Substitutions in a minibinder against a bacterial Next to BRCA1 central domain-containing protein

The starting design is an 88-residue minibinder that rests its strands and loops against the strands of its target, a bacterial Next to BRCA1 central domain-containing protein. All structures here are predicted, and every statement about binding is computed from them, not measured.

Target sequence: MQDEKIQSPHLRVEQASANRSSIADGWKIVWSIENSGEQPLHILGGRLPHSQFRCEEQELPRALELPPKGRAEVEFPVACKAAPGSTIENAFLILRILWSEKPWRVLARLRVHLDEHGRPRCGTEVITAHQIGFSARGEPSHAAANRSDSNANE

Starting binder sequence: MEELYSAKIKSRREGDLYRAKVIVKNSKGEVVVDEDKLVDIPPGLLLKKGDDYILNIFLGNVNYAFYVSKELAEKMIKNGVKVVELEQ

Modelled complex:
Amino acid sequence: MQDEKIQSPHLRVEQASANRSSIADGWKIVWSIENSGEQPLHILGGRLPHSQFRCEEQELPRALELPPKGRAEVEFPVACKAAPGSTIENAFLILRILWSEKPWRVLARLRVHLDEHGRPRCGTEVITAHQIGFSARGEPSHAAANRSDSNANE
Amino acid sequence: MEELYSAKIKSRREGDLYRAKVIVKNSKGEVVVDEDKLVDIPPGLLLKKGDDYILNIFLGNVNYAFYVSKELAEKMIKNGVKVVELEQ
């Protein structure tokens, strides 16, 4: 095992509550966020980009510091456009954070079930982290740039 | 969610962002994504859920998702698309 490791932020994300807002299809969804890593981080804001479970980019009024093992709640206004009893797949909460003084995006993939009253019940399926900007351990831009494929008969 | 027949995903770093060029054709050969925009995360993320592969494409405040064959997913992985396994 190599002793040097690429380190990244580690978060746990769960829905703490969902309450109707005054806006049609609108929900105030509170997320419980735990820093499960060994370094402090700051949460700056977030968005949800799914067309049926959407929140435009939000900036927190002040950055929320999470020490190692710390927990906090953040609220985002979400427009939820799906029928009661249905499931929204491939929804994401994307958090903007500072970790090790560098900008990161933390992506929590959500499975969203609408109960019989249309209240969203979110489960987090997987969390991934992406560093923004250049680093020696960062994602190479040209490795991602050459995804091309053609389907030969399947 | 549609099945993907082909995807061309190119991203190039521009400062703190990425210039993403994405063209996706569905199983009928129709172009269903044709975007060239500046984004803050690399556009492609491949998710493995059991025997299924799902490609998520993040283009700012829009997310696209497609089923992808194992053969195509393996090509994407060889080309450096990040892959994450989902728990059932």

The binder's Ile41, Asn56, Phe58 and Asn63 gather over a hydrophobic patch formed by the target's Pro49, Phe92, Ile94 and Leu107. Beside it, binder Asp40 forms salt bridges with target Arg47 and Arg105. The binder's last strand lies along target Val126 and Thr128, and its helix meets the target's C-terminal tail.

On the matter of leucine 86 to methionine, in the binder's last strand, predicted binding is unaffected. Methionine packs against the target's Arg109 and Val126 just as leucine does, so the two hydrophobic side chains appear interchangeable here. The starting design remains the running best.

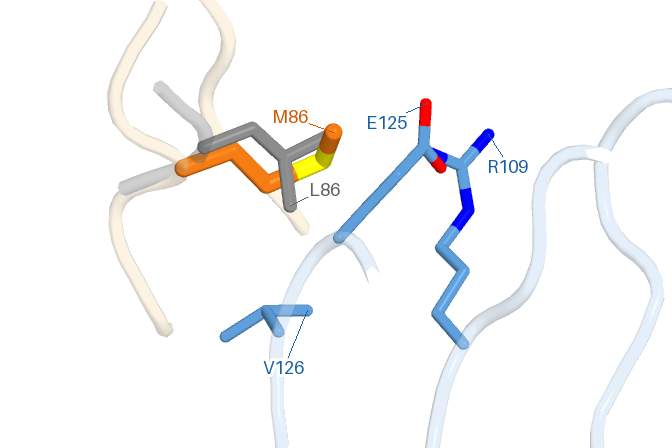
Leucine 86 to methionine beside target Arg109, Glu125 and Val126, with the old side chain gray, the new one orange and target residues blue. Here and below, any dashes link polar atoms that lie close in one sampled model; a bond that most other predictions lack is treated as absent in the text.

With valine 81 to serine, the binder is predicted to grip the target about the same. Valine, in a loop, leans on the target's Arg147, while serine finds no lasting partner and the pose moves. That contact with the tail seems dispensable, and valine stays.

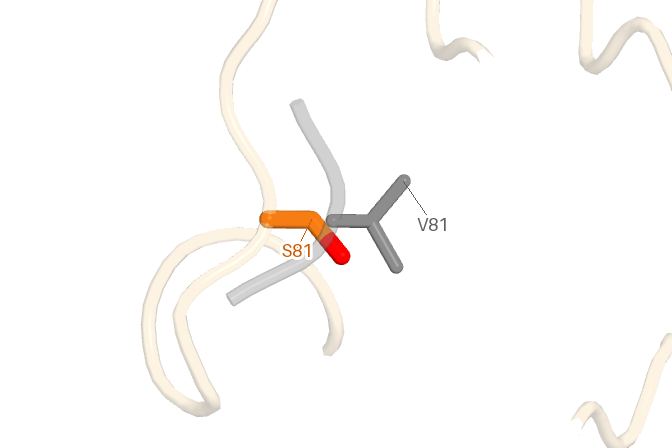
Valine 81 to serine, with the old binder laid onto the new pose and no target residue close enough to draw.

In the lysine 82 to methionine variant, the modelled interaction with the target is preserved. This loop position gives up a hydrogen bond to the backbone of target Ala129 and packs against Thr128 and His130 instead. The trade looks even, and lysine is retained.

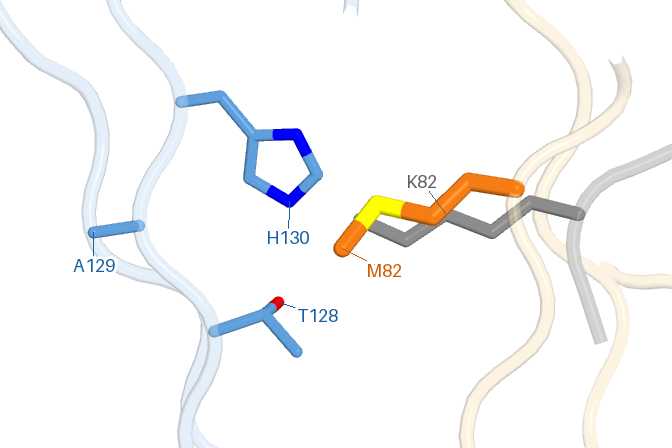
Lysine 82 to methionine near target Thr128, Ala129 and His130.

Predicted binding after aspartate 40 to threonine is greatly reduced, and the variant cannot be placed reliably on the target. From its loop, aspartate pairs with the target's Arg47 and Arg105, which neutral threonine cannot do. Those salt bridges probably anchor the complex, and aspartate stays.

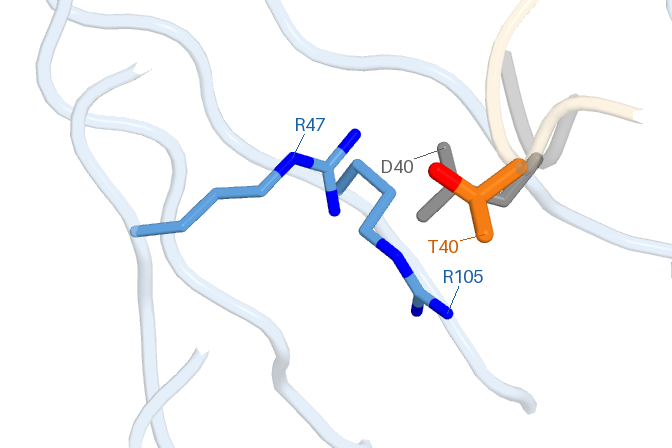
Aspartate 40 to threonine by target Arg47 and Arg105, with the variant laid onto the earlier design's pose.

The asparagine 79 to glutamate variant should bind about as well as the running best. Asparagine, in the binder's helix, rests on target Arg147. Glutamate forms no salt bridge with that arginine and only grazes Glu139 and Ala143, so the added charge seems to go unused. It is not adopted.

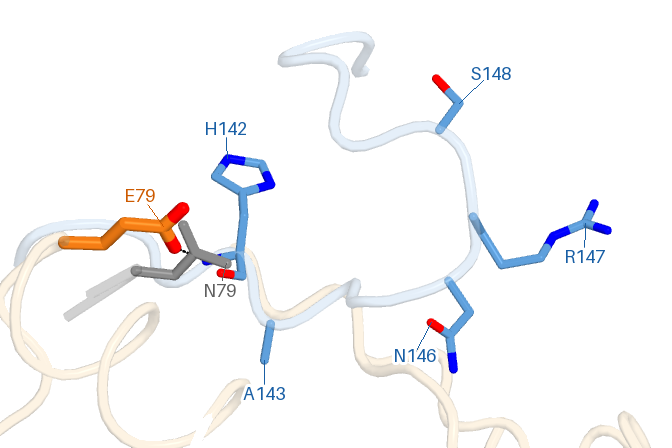
Asparagine 79 to glutamate near target His142, Ala143, Asn146, Arg147 and Ser148.

As for serine 11 to alanine together with valine 62 to threonine, predicted binding improves. Both are strand positions with only glancing contacts: residue 11 brushes the target's tail and residue 62 its Pro49, before and after. The pose shifts, bringing binder Leu45 onto target Phe92 and binder Phe58 onto target Ile94, but these contacts also appear in variants that bring no gain. The improvement is therefore unexplained and cannot be assigned to either substitution. Both enter the new running best.

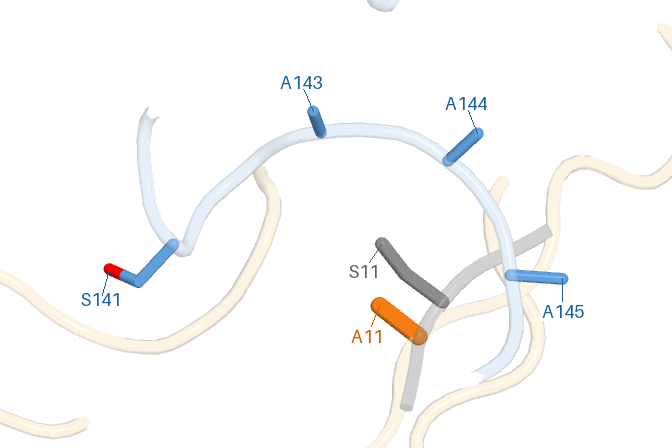
Serine 11 to alanine near target Ser141, Ala143, Ala144 and Ala145.

With asparagine 63 to glutamine, the binder is predicted to grip the target better. This strand residue keeps its hydrogen bonds to the backbone of target Pro49 and Asn90, and now packs against His50 and Phe92 as well as Pro49. The extra methylene plausibly fills more space while preserving the amide. In the adjusted pose, binder Asn56 also hydrogen-bonds to target Asn90, and binder Phe58 reaches target Pro49. Gln63 is carried forward.

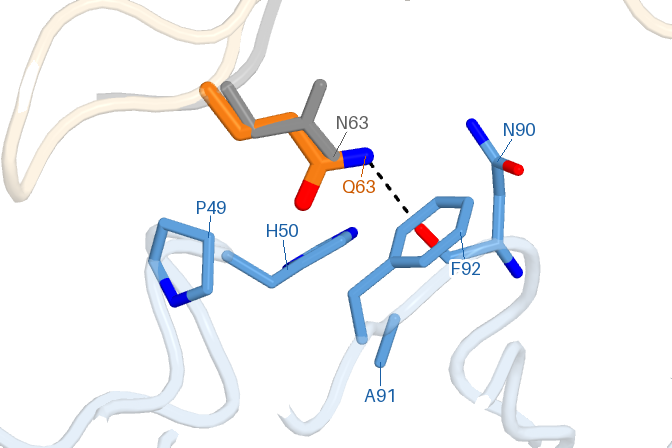
Asparagine 63 to glutamine among target Pro49, His50, Asn90, Ala91 and Phe92.

In the variant combining asparagine 56 to histidine with glycine 80 to phenylalanine, the modelled interaction is severely weakened. Histidine, on a strand, replaces the hydrogen bond to target Asn90 with one to Arg109, while the loop phenylalanine merely skims target Arg147. The pose moves, and binder Phe58 and Gln63 lose packing on target Pro49 and Phe92, respectively. The histidine ring may crowd the central patch, or the loop may need glycine's flexibility. The two effects cannot be separated, and neither substitution is kept.

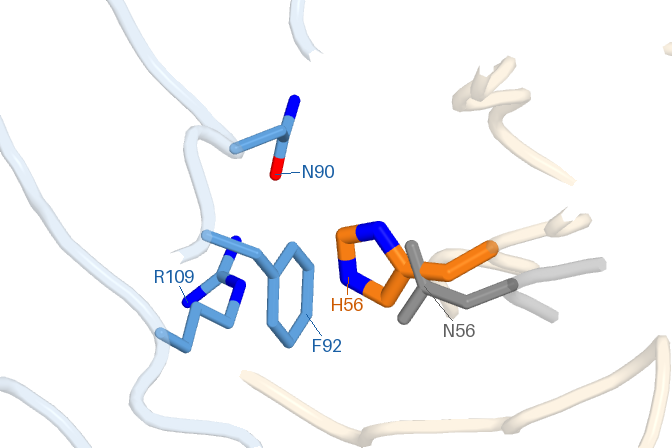
Asparagine 56 to histidine beside target Asn90, Phe92 and Arg109.

Predicted binding after isoleucine 54 to lysine is improved. Isoleucine, on the same strand as Asn56, hardly reaches target Asn90. Lysine sits near the target's Arg109 in a shifted pose, a meeting of like charges that would ordinarily be unfavorable. The contacts do not account for the gain, but Lys54 joins the running best.

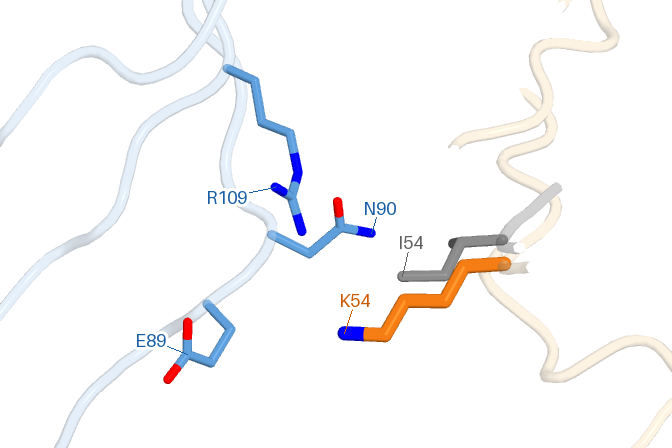
Isoleucine 54 to lysine near target Glu89, Asn90 and Arg109.

The isoleucine 41 to methionine variant should bind more tightly than the running best. By this stage the loop isoleucine packs only against target Arg105, whereas methionine also reaches Ile94 and Leu107. Its longer, unbranched side chain probably settles more easily into the hydrophobic patch. The pose also shifts, with binder Tyr18 meeting target Ile132 and the backbone of Gly133. Met41 is carried forward.

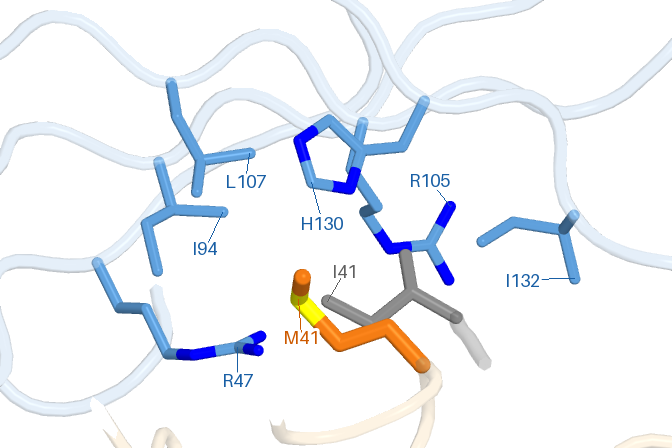
Isoleucine 41 to methionine among target Arg47, Ile94, Arg105, Leu107, His130 and Ile132.

In the case of leucine 47 to asparagine together with glutamine 63 to arginine, predicted binding suffers badly. Strand residue 47 exchanges packing on target Arg109 for a hydrogen bond to Asn90. Arginine at 63 loses glutamine's contacts with target His50 and Phe92, along with the backbone hydrogen bond to Pro49. It may be too long for the site, and it adds positive charge against an arginine-rich face, though the loss of leucine could matter as much. Both substitutions are dropped.

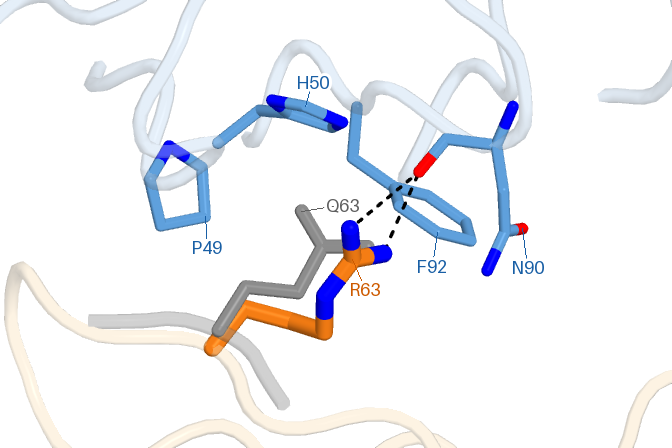
Glutamine 63 to arginine beside target Pro49, His50, Asn90 and Phe92.

With lysine 82 to phenylalanine, the binder is expected to grip the target about the same. The ring gives up lysine's hydrogen bonds to target Thr128 and Ala129, stays on His130 and adds packing against Ala143, Ala144 and Ala145. As with methionine, nonpolar contact appears to compensate for the polar bonds. Lysine remains.

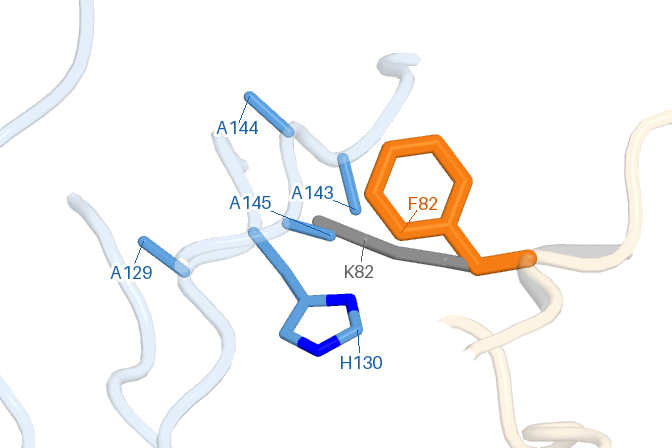
Lysine 82 to phenylalanine near target Ala129, His130 and Ala143 to Ala145, with the old binder laid onto the new pose.

In the glycine 15 to alanine variant, the modelled interaction is weakened. Glycine only brushes target Phe134, and alanine makes no consistent contact, so direct interactions explain little. The pose does move, and this binder loop may need a backbone shape that glycine adopts more readily. Glycine is kept.

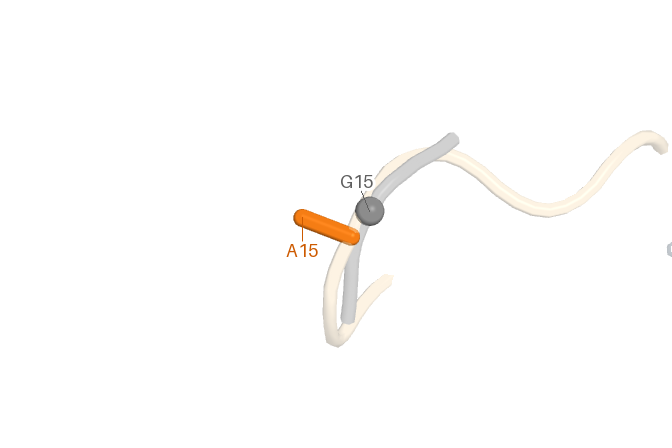
Glycine 15 to alanine, with the old binder laid onto the new pose and no target residue near enough to draw.

Predicted binding after leucine 45 to arginine is sharply reduced, and no dependable model of the complex emerges. Leucine projects from a strand onto the target's Phe92 and Thr128. Arginine would probably bury a long, charged side chain at this largely nonpolar spot, so leucine stays.

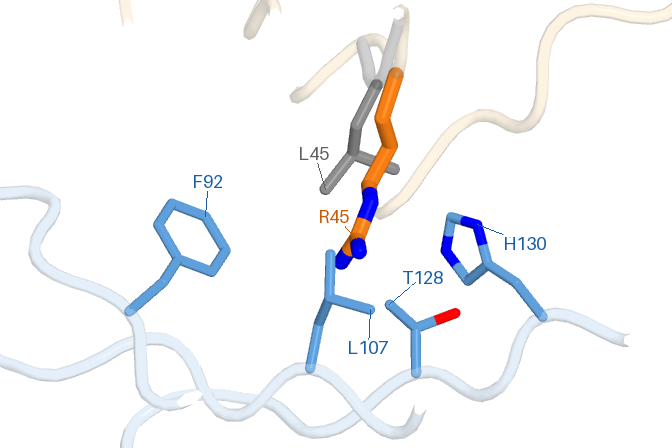
Leucine 45 to arginine by target Phe92, Leu107, Thr128 and His130, with the variant laid onto the earlier design's pose.

The leucine 86 to isoleucine variant should bind as well as the running best. In the current pose, either side chain only grazes target Arg109 and Val126. Together with the methionine result, this suggests a peripheral position that is indifferent to hydrophobic shape. Leucine is retained.

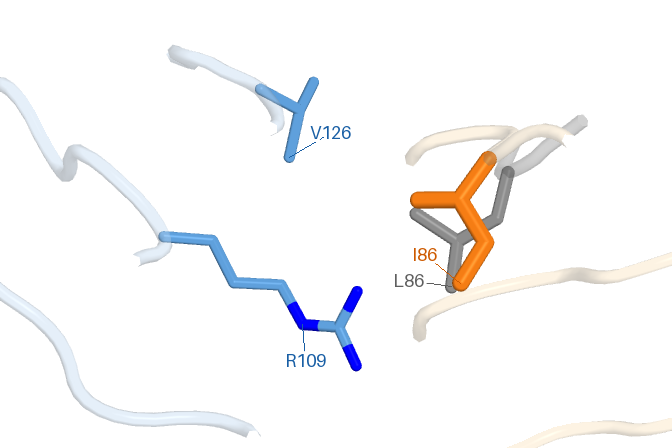
Leucine 86 to isoleucine near target Arg109 and Val126.

On the matter of alanine 65 to tyrosine, predicted binding is unaffected. Alanine, on a strand, scarcely meets target Asn90, while tyrosine packs against it and both packs on and hydrogen-bonds to His50. Elsewhere, binder Tyr18 leaves target Ile132 and Gly133, and binder Asp40 loses a backbone hydrogen bond to target Arg105. These losses may cancel the local gain, and alanine stays.

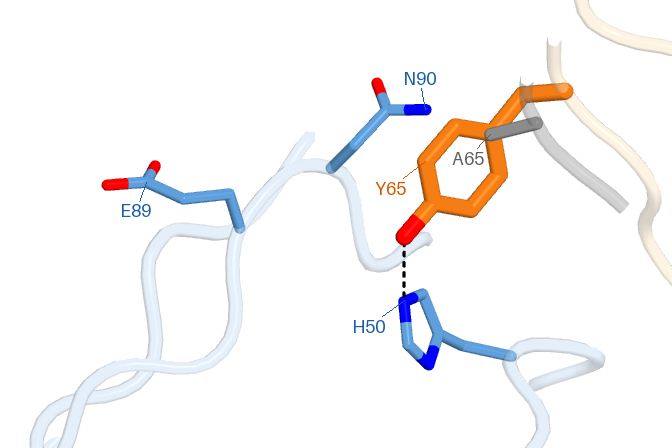
Alanine 65 to tyrosine beside target His50, Glu89 and Asn90.

With valine 84 to proline, the binder is predicted to grip the target worse. Valine packs against target Val126 and Thr128, but proline keeps only Thr128, and nearby binder Lys82 loses its hydrogen bond to that threonine. Proline lacks a backbone amide hydrogen and fits strands poorly, so it may distort this segment. Valine is kept.

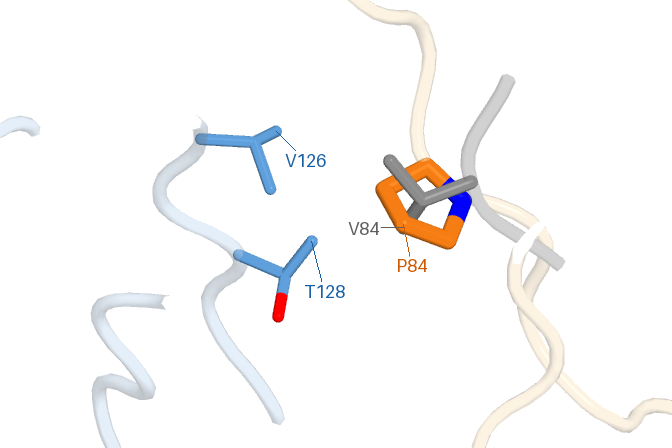
Valine 84 to proline against target Val126 and Thr128.

The best design overall is the variant that introduces Met41, which also carries Ala11, Lys54, Thr62 and Gln63. It has a confidently modelled interface and is predicted to bind far better than the starting design.

Final binder sequence: MEELYSAKIKARREGDLYRAKVIVKNSKGEVVVDEDKLVDMPPGLLLKKGDDYKLNIFLGNTQYAFYVSKELAEKMIKNGVKVVELEQ

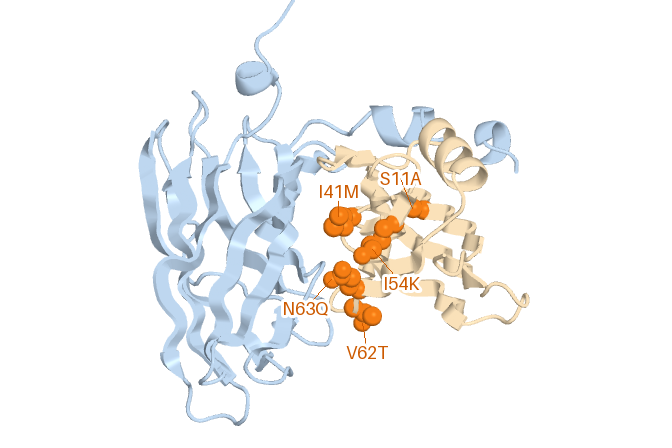
The whole final complex, with the target pale blue, the binder pale orange and side chains that differ from the start as orange spheres.

Against this target, the predictions favor an acidic side chain at binder position 40, facing target Arg47 and Arg105, next to hydrophobic cover for target Phe92, Ile94 and Leu107. Methionine at 41 and leucine at 45 suit that patch, alongside the untested Phe58. They also favor glutamine at binder 63, bridging target Pro49, His50 and Asn90, valine at 84 against target Val126 and Thr128, and glycine in the loop at 15. Lysine at 54 and the pairing of Ala11 with Thr62 help for unclear reasons, while binder positions 65, 79, 81, 82 and 86 tolerate the substitutions tried.

The predictions argue against removing the charge at 40, putting arginine on the hydrophobic patch or placing proline at 84. Binder Leu47, Asn56 and Gly80 are safest left alone, although the evidence for each comes only from paired substitutions.